# Antibody mutations against a Sphingobacterium DUF4286 protein

The antibody covers a patch of the Sphingobacterium DUF4286 family protein where hydrophobic side chains on β-strands lie beside loops rich in glutamate. Every structure and effect on binding described here is predicted by computation, not measured.

Target sequence: MFLYNVSIIMEDTAHDSLLSWIKGHIQRHEAHDIKLLKMLDTPHEGQTYCLQVLVSNQDEIVKFQQEVLQEIQTLLGAEYAEKAFIFDSTMQYIDQV

Starting Fv: VH: QVQLVQSGAEVKKPGSSVKVSCKASGGTISNDPVSWVRQAPGQGLEWMGWIIPIYGVSNYAQKFQGRVIITADESSNTAYMELNSLKSEDTAVYYCAKGEPTESGGGFPDFNPLLEIWGQGTMVTVSS VL: DIVLTQTPLSLPVSLGDQASISCRSSQSEVGSNGDNRFHWYLQKPGQSPKLLIYKASDRASGVPDRFSGSGSGTDFTLKISRVEAEDLGVYFCSQRRGFFFFTFGAGTKLELK

The two are predicted to dock like this:
Amino acid sequence: MFLYNVSIIMEDTAHDSLLSWIKGHIQRHEAHDIKLLKMLDTPHEGQTYCLQVLVSNQDEIVKFQQEVLQEIQTLLGAEYAEKAFIFDSTMQYIDQV
Amino acid sequence: QVQLVQSGAEVKKPGSSVKVSCKASGGTISNDPVSWVRQAPGQGLEWMGWIIPIYGVSNYAQKFQGRVIITADESSNTAYMELNSLKSEDTAVYYCAKGEPTESGGGFPDFNPLLEIWGQGTMVTVSS
Amino acid sequence: DIVLTQTPLSLPVSLGDQASISCRSSQSEVGSNGDNRFHWYLQKPGQSPKLLIYKASDRASGVPDRFSGSGSGTDFTLKISRVEAEDLGVYFCSQRRGFFFFTFGAGTKLELK
């Protein structure tokens, strides 16, 4: 069981428009069960939001990247190149004691 | 104290490529932006692009889009700048630069946006 | 694109003189936290650039108090109250845009008369 996380860092001047678009984009992809989180107390300028999905394997990550993430990357490059950037991380759930 | 040490001077022919290395000591490059800045002889400073090595996220000045590739190798604590299709106008000293490291909290990056630490520079000469 | 215009391009001085360097930006860049994205660098002969002033007015570590930066909006000034020999070199203004995009002024050469 893995948590696939996509961090989107945006300047405050881009915040309202980009966040509004992201919320609509998530709603259009409801089947992926995407969680939207805001990071609190970040040490850097701007705001950071996370899109998170639970996945079982790499193929599910690739599918999410193709169906959801690619359009986000296209939007950022076209309209937010200097004002937002994106990176991902994959975390594995560790058995609890 | 973080220090940046760059690869040695290079002489290149027009149309070839150059790859300059920037190795850090006294700290990691992984969590902060590393920028590349060049200076043609007797000229000012020109920013080329940046990378955040741990994420492999890079961005470039529009002038260099399609010709520059900025990469990093975390295992060697080294950033790289590759400039393709060299022209005589690319003759310059190439610098890497970054901010002083700040504490990373909770596994999230802390981006120091300043250019506080500079490499010694790498002279690239493009001539026939 | 941001354009930074430095004046003068050359500033001849005697040691002990007061010096003043101006930089005008084509647009203002201020972070949401109010931090100015304007900086000054010094490049001494044969050396890499060195950060001198950040956020328009804050001195970088190890920079003597004879250096002061001022300004807001689009007009910025660097002053040296008493020029010393180690202050000679080229001064660059710089402005950050967005996430880590930088523009530099053409430079002002501080040199002996």
């Amino acid at each position: 069981m893995f948590l696939y996380n996509v961090s989107i860092i945006m300047e405050d001047t881009a915040h309202d428009s980009l966040l509004s678009w992201i919320k609509g984009h998530i709603q259009r992809h409801e089947a992926h069960d995407i969680k939207l989180l805001k990071m609190l107390d970040t040490p850097h300028e701007g705001q950071t939001y996370c899109l998170q999905v639970l996945v079982s394997n790499q193929d599910e990550i690739v599918k999410f990247q193709q169906e959801v993430l690619q359009e986000i990357q296209t939007l950022l490059g076209a309209e937010y190149a200097e004002k937002a950037f994106i990176f991902d991380s994959t975390m594995q759930y560790i058995d609890q004691v | 104290q973080v220090q940046l040490v760059q690869s040695g001077a290079e002489v290149k022919k027009p149309g070839s490529s150059v790859k300059v290395s920037c190795k850090a000591s006294g700290g990691t490059i992984s969590n902060d932006p590393v920028s590349w800045v060049r200076q043609a002889p007797g000229q000012g400073l020109e920013w080329m692009g940046w990378i955040i090595p741990i994420y492999g996220v890079s961005n470039y000045a529009q002038k260099f889009q399609g010709r520059v590739i900025i990469t990093a190798d975390e295992s060697s604590n080294t950033a790289y700048m590759e400039l393709n299709s060299l022209k005589s106008e690319d003759t310059a000293v190439y610098y890497c630069a970054k901010g002083e490291p700040t504490e990373s909290g909770g596994g999230f990056p802390d981006f120091n946006p300043l250019l506080e630490i500079w490499g010694q520079g790498t002279m690239v000469t493009v001539s026939s | 694109d941001i354009v930074l215009t430095q004046t003068p391009l050359s500033l001849p001085v005697s040691l002990g003189d007061q010096a003043s360097i101006s930089c005008r930006s084509s647009q203002s860049e201020v972070g949401s936290n109010g931090d100015n994205r304007f900086h000054w660098y010094l490049q001494k002969p044969g050396q890499s650039p060195k950060l001198l002033i950040y956020k328009a007015s804050d001195r970088a570590s190890g920079v003597p108090d004879r250096f002061s930066g001022s300004g807001s909006g689009t007009d910025f000034t660097l002053k040296i109250s008493r020029v010393e020999a180690e202050d000679l070199g080229v001064y660059f203004c710089s402005q950050r845009r967005g996430f880590f995009f930088f523009t530099f002024g053409a430079g002002t050469k501080l040199e002996l008369k």

Numbering is sequential along each chain and follows no antibody scheme. Each design adds one mutation to the running best, initially the starting Fv.

## Heavy-chain Y55->K

Heavy-chain Y55, in CDR-H2, rests against target F87. Following Y55->K, the complex is predicted to be far less stable. The variant cannot be placed reliably on the target, but a flexible, charged lysine is probably a poor substitute for ring-to-ring packing.

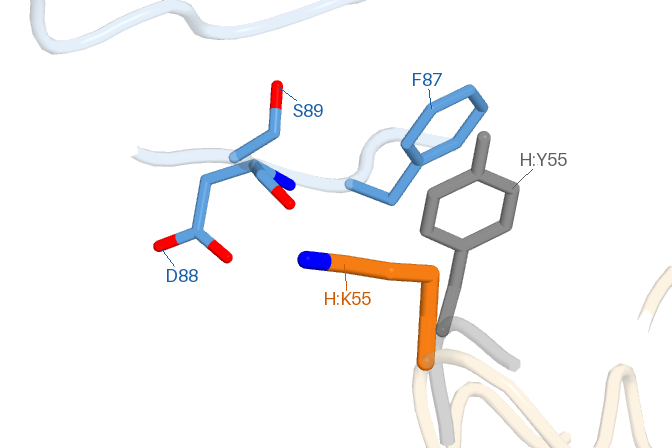
Heavy-chain Y55->K is overlaid on the earlier pose near target F87, D88 and S89, with the old side chain gray, the new one orange and target residues blue. Here and below, any dashes link polar atoms that lie close in one sampled model; the discussion ignores those that don't recur across predictions.

## Light-chain R37->D

Light-chain R37, in CDR-L1, forms salt bridges with target E11 and E45. The R37->D variant is predicted to bind far less tightly than the running best. No dependable pose emerges; the likely cause is that aspartate turns attraction to both glutamates into repulsion.

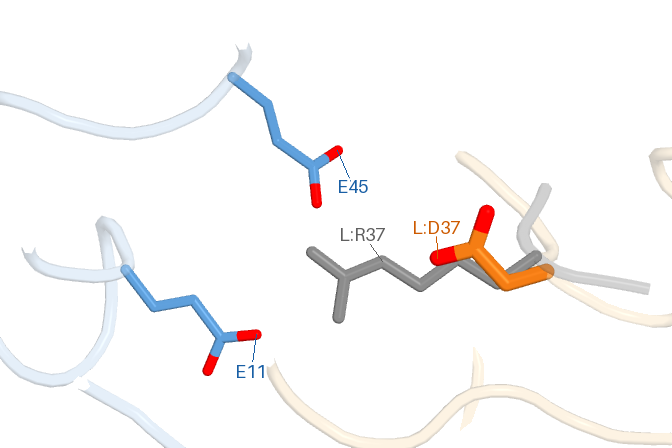
Light-chain R37->D is shown with target E11 and E45.

## Heavy-chain I52->T

Heavy-chain I52, in CDR-H2, lies against target F85. In summary, I52->T is a large predicted setback. Its binding geometry is uncertain, though the smaller, polar threonine presumably covers the target's ring less well.

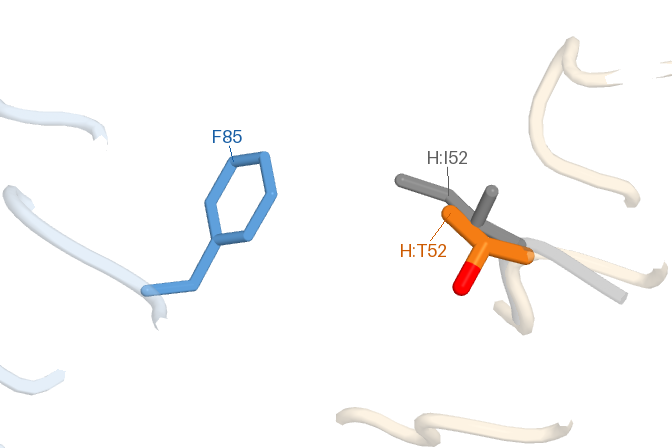
Heavy-chain I52->T is overlaid on the earlier pose beside target F85.

## Light-chain S32->N

Light-chain S32, in CDR-L1, touches target D12 and hydrogen-bonds to it. Think of S32->N as roughly neutral for predicted binding. Asparagine keeps both interactions, suggesting that either small polar side chain serves. Serine stays.

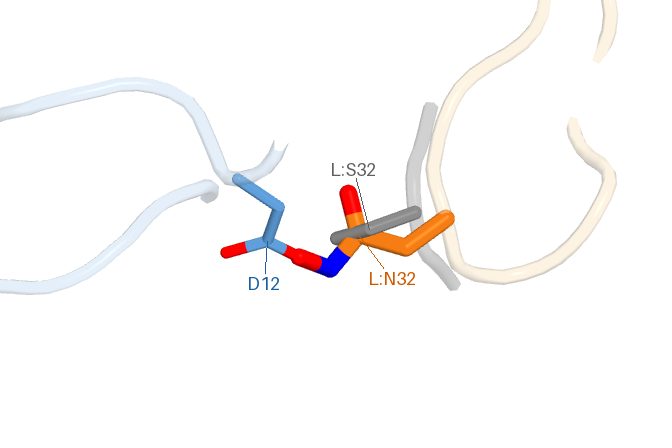
Light-chain S32->N appears beside target D12.

## Heavy-chain Y55->F

This mutation removes the hydroxyl from heavy-chain Y55, which contacts target F87. Calculations indicate that Y55->F favors complex formation, and it becomes the running best. Phenylalanine still meets F87, so the ring seems to be the useful part, while the hydroxyl may cost more to desolvate than it returns.

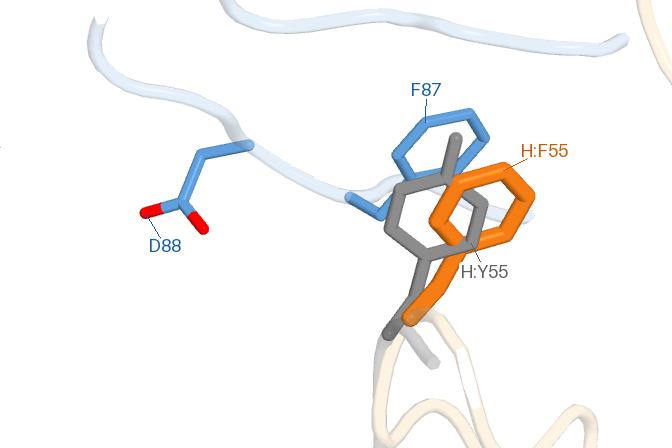
Heavy-chain Y55->F is shown with target F87 and D88.

## Heavy-chain F55->W

Heavy-chain F55, against target F87, now takes a larger ring system. Variant F55->W is predicted to be strongly affinity-lowering. Tryptophan keeps the contact, and heavy-chain F111 gains one with target I9, so the contacts do not explain the loss. The site may simply fit a single ring better.

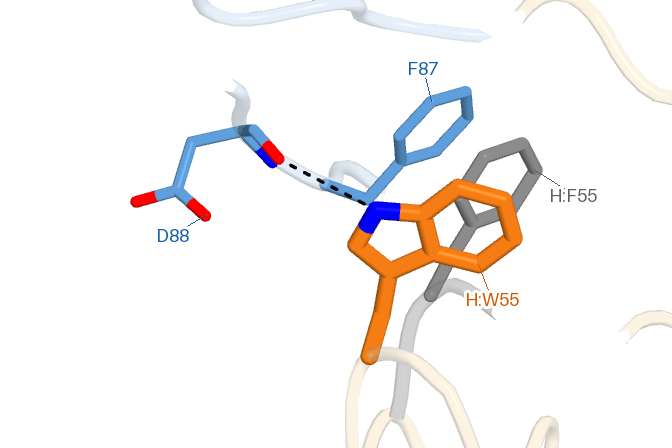
Heavy-chain F55->W appears with target F87 and D88.

## Light-chain R97->H

Light-chain R97, in CDR-L3, lies against target E82 and forms a salt bridge with it. Following R97->H, the modelled complex is about equally stable. Histidine hydrogen-bonds to E82, which may make up for the lost bridge. Arginine stays.

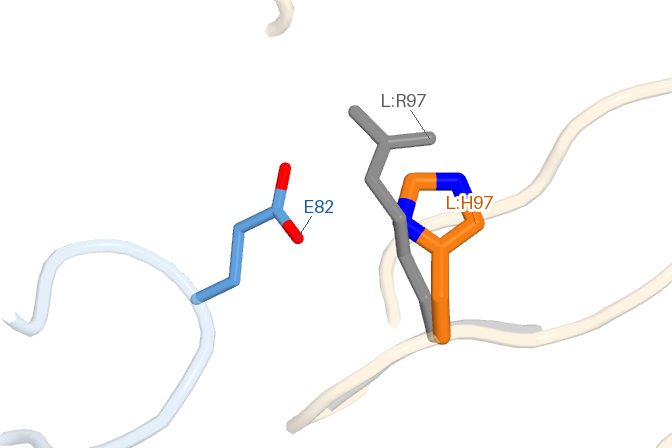
Light-chain R97->H is drawn beside target E82.

## Heavy-chain D110->A

Heavy-chain D110, in CDR-H3, sits against target P43. The D110->A variant is predicted to bind more tightly than the running best and replaces it. Alanine keeps that contact, probably without the cost of holding a carboxylate against a nonpolar proline ring.

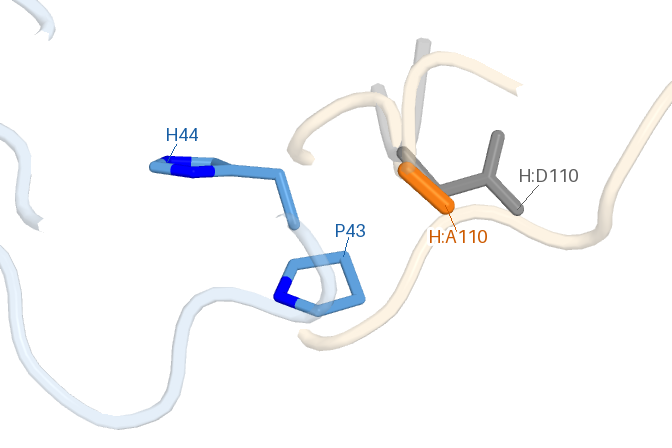
Heavy-chain D110->A is shown with target P43 and H44.

## Heavy-chain P113->E

Heavy-chain P113, in CDR-H3, has no consistent contact with the target. P113->E amounts to a large computed setback. Glutamate finds no regular partner either. Heavy-chain V57 and F108 gain packing against target F87 and P43 respectively, while light-chain S32 loses packing against target D12. These remote shifts suggest that proline helps shape the binding surface.

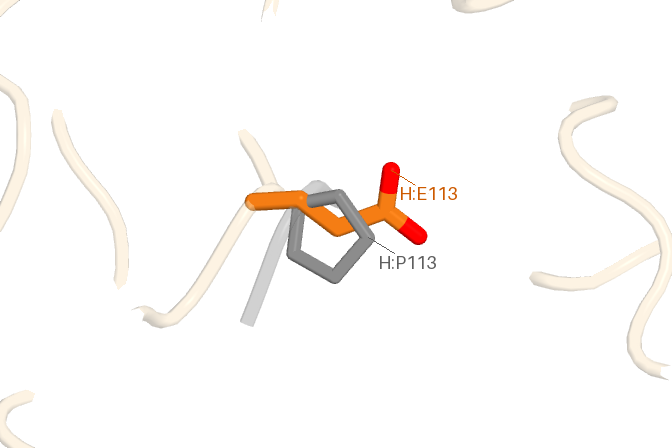
Heavy-chain P113->E is shown with no target residue near enough to draw.

## Light-chain G98->T

Light-chain G98, in CDR-L3, only grazes target E11 and E82. Think of G98->T as a major downgrade to predicted binding. Threonine touches and hydrogen-bonds to E11, but light-chain F99 loses its backbone-to-backbone hydrogen bond with target E82. Glycine may permit the loop geometry that this bond needs.

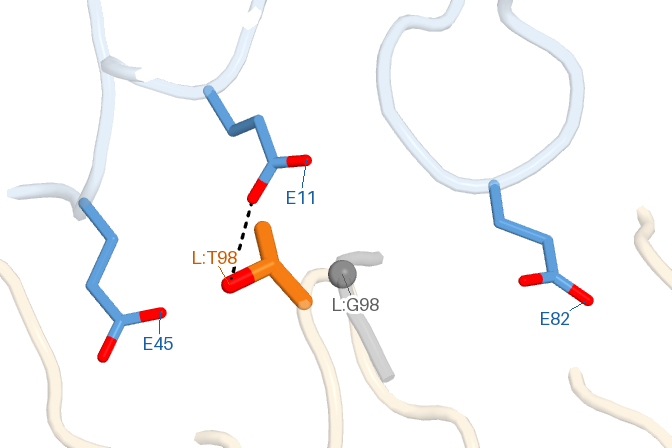
Light-chain G98->T appears with target E11, E45 and E82.

## Light-chain F100->M

In the running best, light-chain F100 of CDR-L3 just brushes target F85. Calculations indicate that F100->M strongly disfavors complex formation. Methionine makes no lasting target contact, and light-chain F99 loses its packing against target A84. The ring may therefore brace the loop that presents its neighbour.

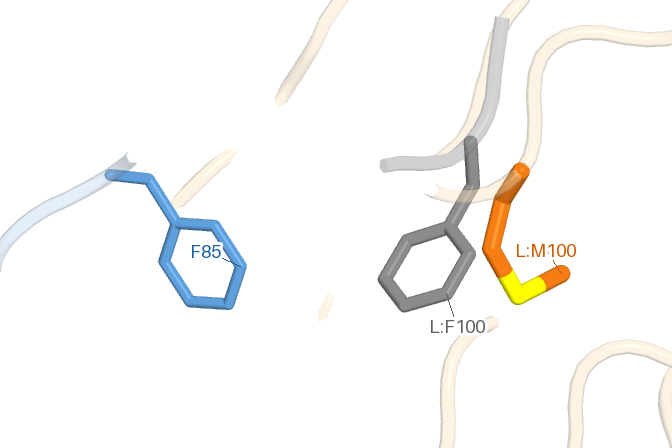
Light-chain F100->M is drawn beside target F85.

## Heavy-chain P109->V

Heavy-chain P109, in CDR-H3, lightly contacts target P43 and H44. Variant P109->V is computed to be sharply affinity-lowering. Valine's contacts are equally faint; heavy-chain F108 loses target H44, while light-chain F100 settles against target F85. Proline's rigidity plausibly helps position the adjacent side chain.

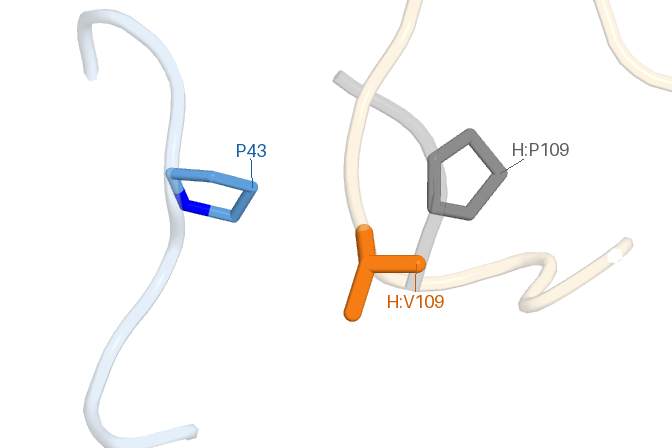
Heavy-chain P109->V is shown beside target P43.

## Light-chain R97->P

Light-chain R97 again starts out touching and salt-bridged to target E82. Following R97->P, the complex is predicted to be less stable. Proline still touches E82, and its backbone hydrogen-bonds to target K83. That lysine gains a salt bridge with light-chain E29 but also lies near the like-charged light-chain R37, and light-chain F99 adds a backbone hydrogen bond to target E11. Since histidine is tolerated, the cost probably comes from backbone constraint or from having no polar side chain for E82.

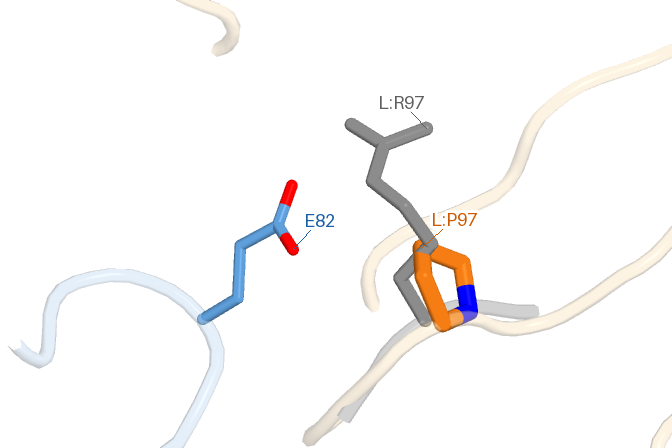
Light-chain R97->P appears beside target E82.

## Light-chain F99->Y

Light-chain F99, in CDR-L3, nestles among target I9, M10, E11, K83, A84 and F85, with its backbone bonded to that of E82. The F99->Y variant is predicted to bind about as tightly as the running best. Tyrosine keeps these contacts and adds hydrogen bonds to the target backbone at M10, E11 and E45, which perhaps only repay the cost of burying its hydroxyl. Phenylalanine stays.

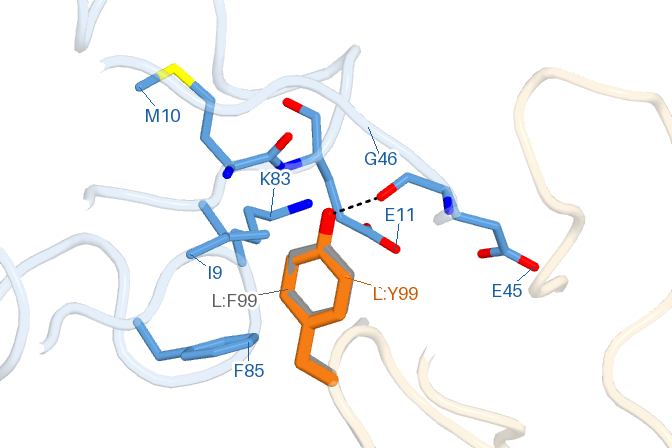
Light-chain F99->Y is shown among target I9, M10, E11, E45, G46, K83 and F85.

## Light-chain N33->K

Light-chain N33, in CDR-L1, has no regular partner on the target. In summary, N33->K is predicted to be a neutral change. Lysine finds none either, so its charge likely contributes little, and light-chain D35 comes near the like-charged target E45. Asparagine stays.

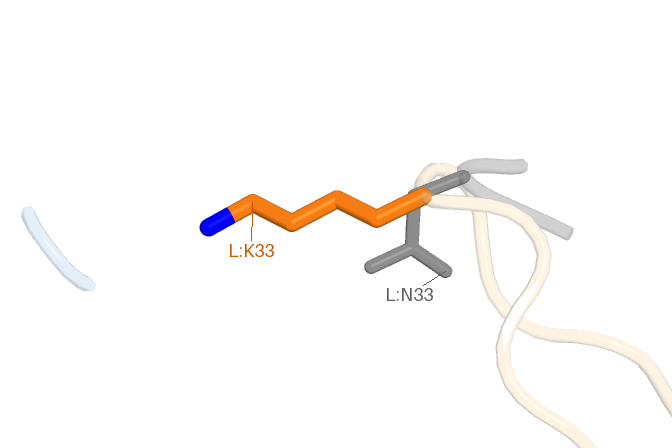
Light-chain N33->K appears with no target residue close enough to draw.

## Heavy-chain F108->M

Heavy-chain F108, in CDR-H3, contacts target M39, H44 and F87 in the running best. Think of F108->M as an upgrade to predicted binding, and one that is carried forward. Methionine keeps those partners and also reaches target I9, T42 and T48. Its flexible chain probably follows a recess that a rigid ring cannot.

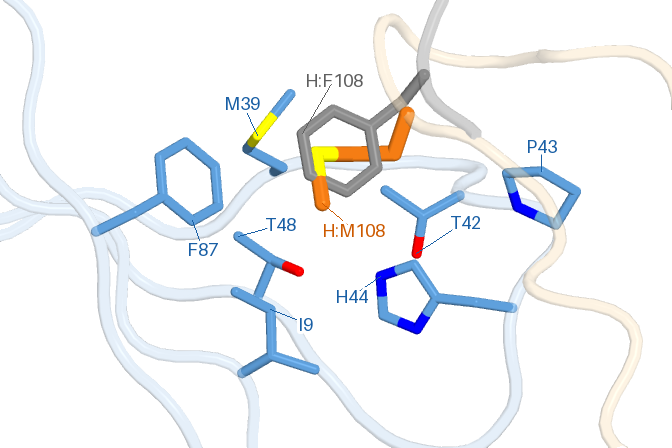
Heavy-chain F108->M is shown among target I9, M39, T42, P43, H44, T48 and F87.

## Heavy-chain M108->W

Heavy-chain M108 touches target I9, M39, T42, H44, T48 and F87. Variant M108->W is predicted to be affinity-lowering, so methionine stays. Tryptophan picks up target P43 but loses I9, H44 and T48, consistent with a ring too bulky to enter as far.

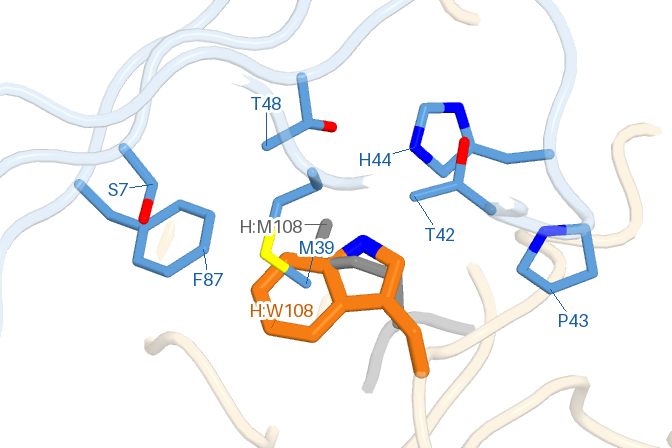
Heavy-chain M108->W appears among target S7, M39, T42, P43, H44, T48 and F87.

## The final design

The best design carries heavy-chain Y55->F, D110->A and F108->M, with the light chain unchanged. It is predicted to bind far better than the starting Fv, and its interface is modelled with confidence.

Final Fv: VH: QVQLVQSGAEVKKPGSSVKVSCKASGGTISNDPVSWVRQAPGQGLEWMGWIIPIFGVSNYAQKFQGRVIITADESSNTAYMELNSLKSEDTAVYYCAKGEPTESGGGMPAFNPLLEIWGQGTMVTVSS VL: DIVLTQTPLSLPVSLGDQASISCRSSQSEVGSNGDNRFHWYLQKPGQSPKLLIYKASDRASGVPDRFSGSGSGTDFTLKISRVEAEDLGVYFCSQRRGFFFFTFGAGTKLELK

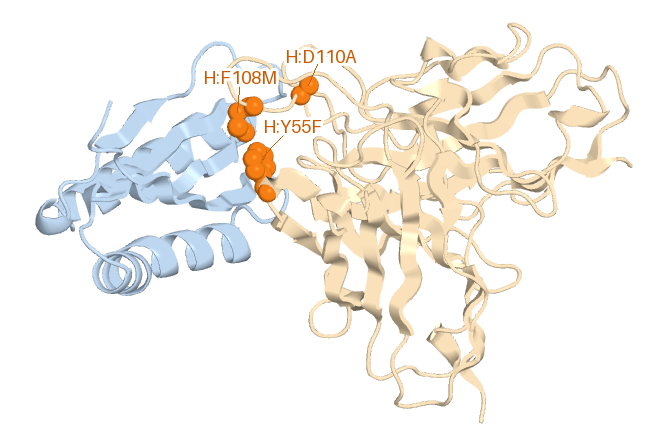
The final complex shows the target in pale blue and the binder in pale orange, with side chains that differ from the start as orange spheres.

## What this target wants from a binder

The predictions favor closely fitted nonpolar side chains over target F85 and F87, supplied by heavy-chain W50, I52, F55, V57 and F111, although W50, V57 and F111 are untested. Among the heavy-chain residues tried, phenylalanine does best at 55, flexible methionine at 108, and small, uncharged alanine at 110, against target P43. Light-chain position 99 makes broad contact with either phenylalanine or tyrosine.

Around this core, the predictions favor positive or hydrogen-bonding partners for the target's acids. Light-chain R37 pairs with target E11 and E45, helped at E45 by the untested light-chain R96. Arginine or histidine at light-chain 97 suits target E82, and serine or asparagine at light-chain 32 suits target D12.

They argue against aspartate at light-chain 37, proline at light-chain 97, added polarity at heavy-chain 52 or 55, and tryptophan at heavy-chain 55 or 108. They also favor keeping heavy-chain P109 and P113 and light-chain G98 and F100. These touch the target little or not at all, yet each replacement tried carries a large predicted cost, probably because they hold the contacting loops in shape.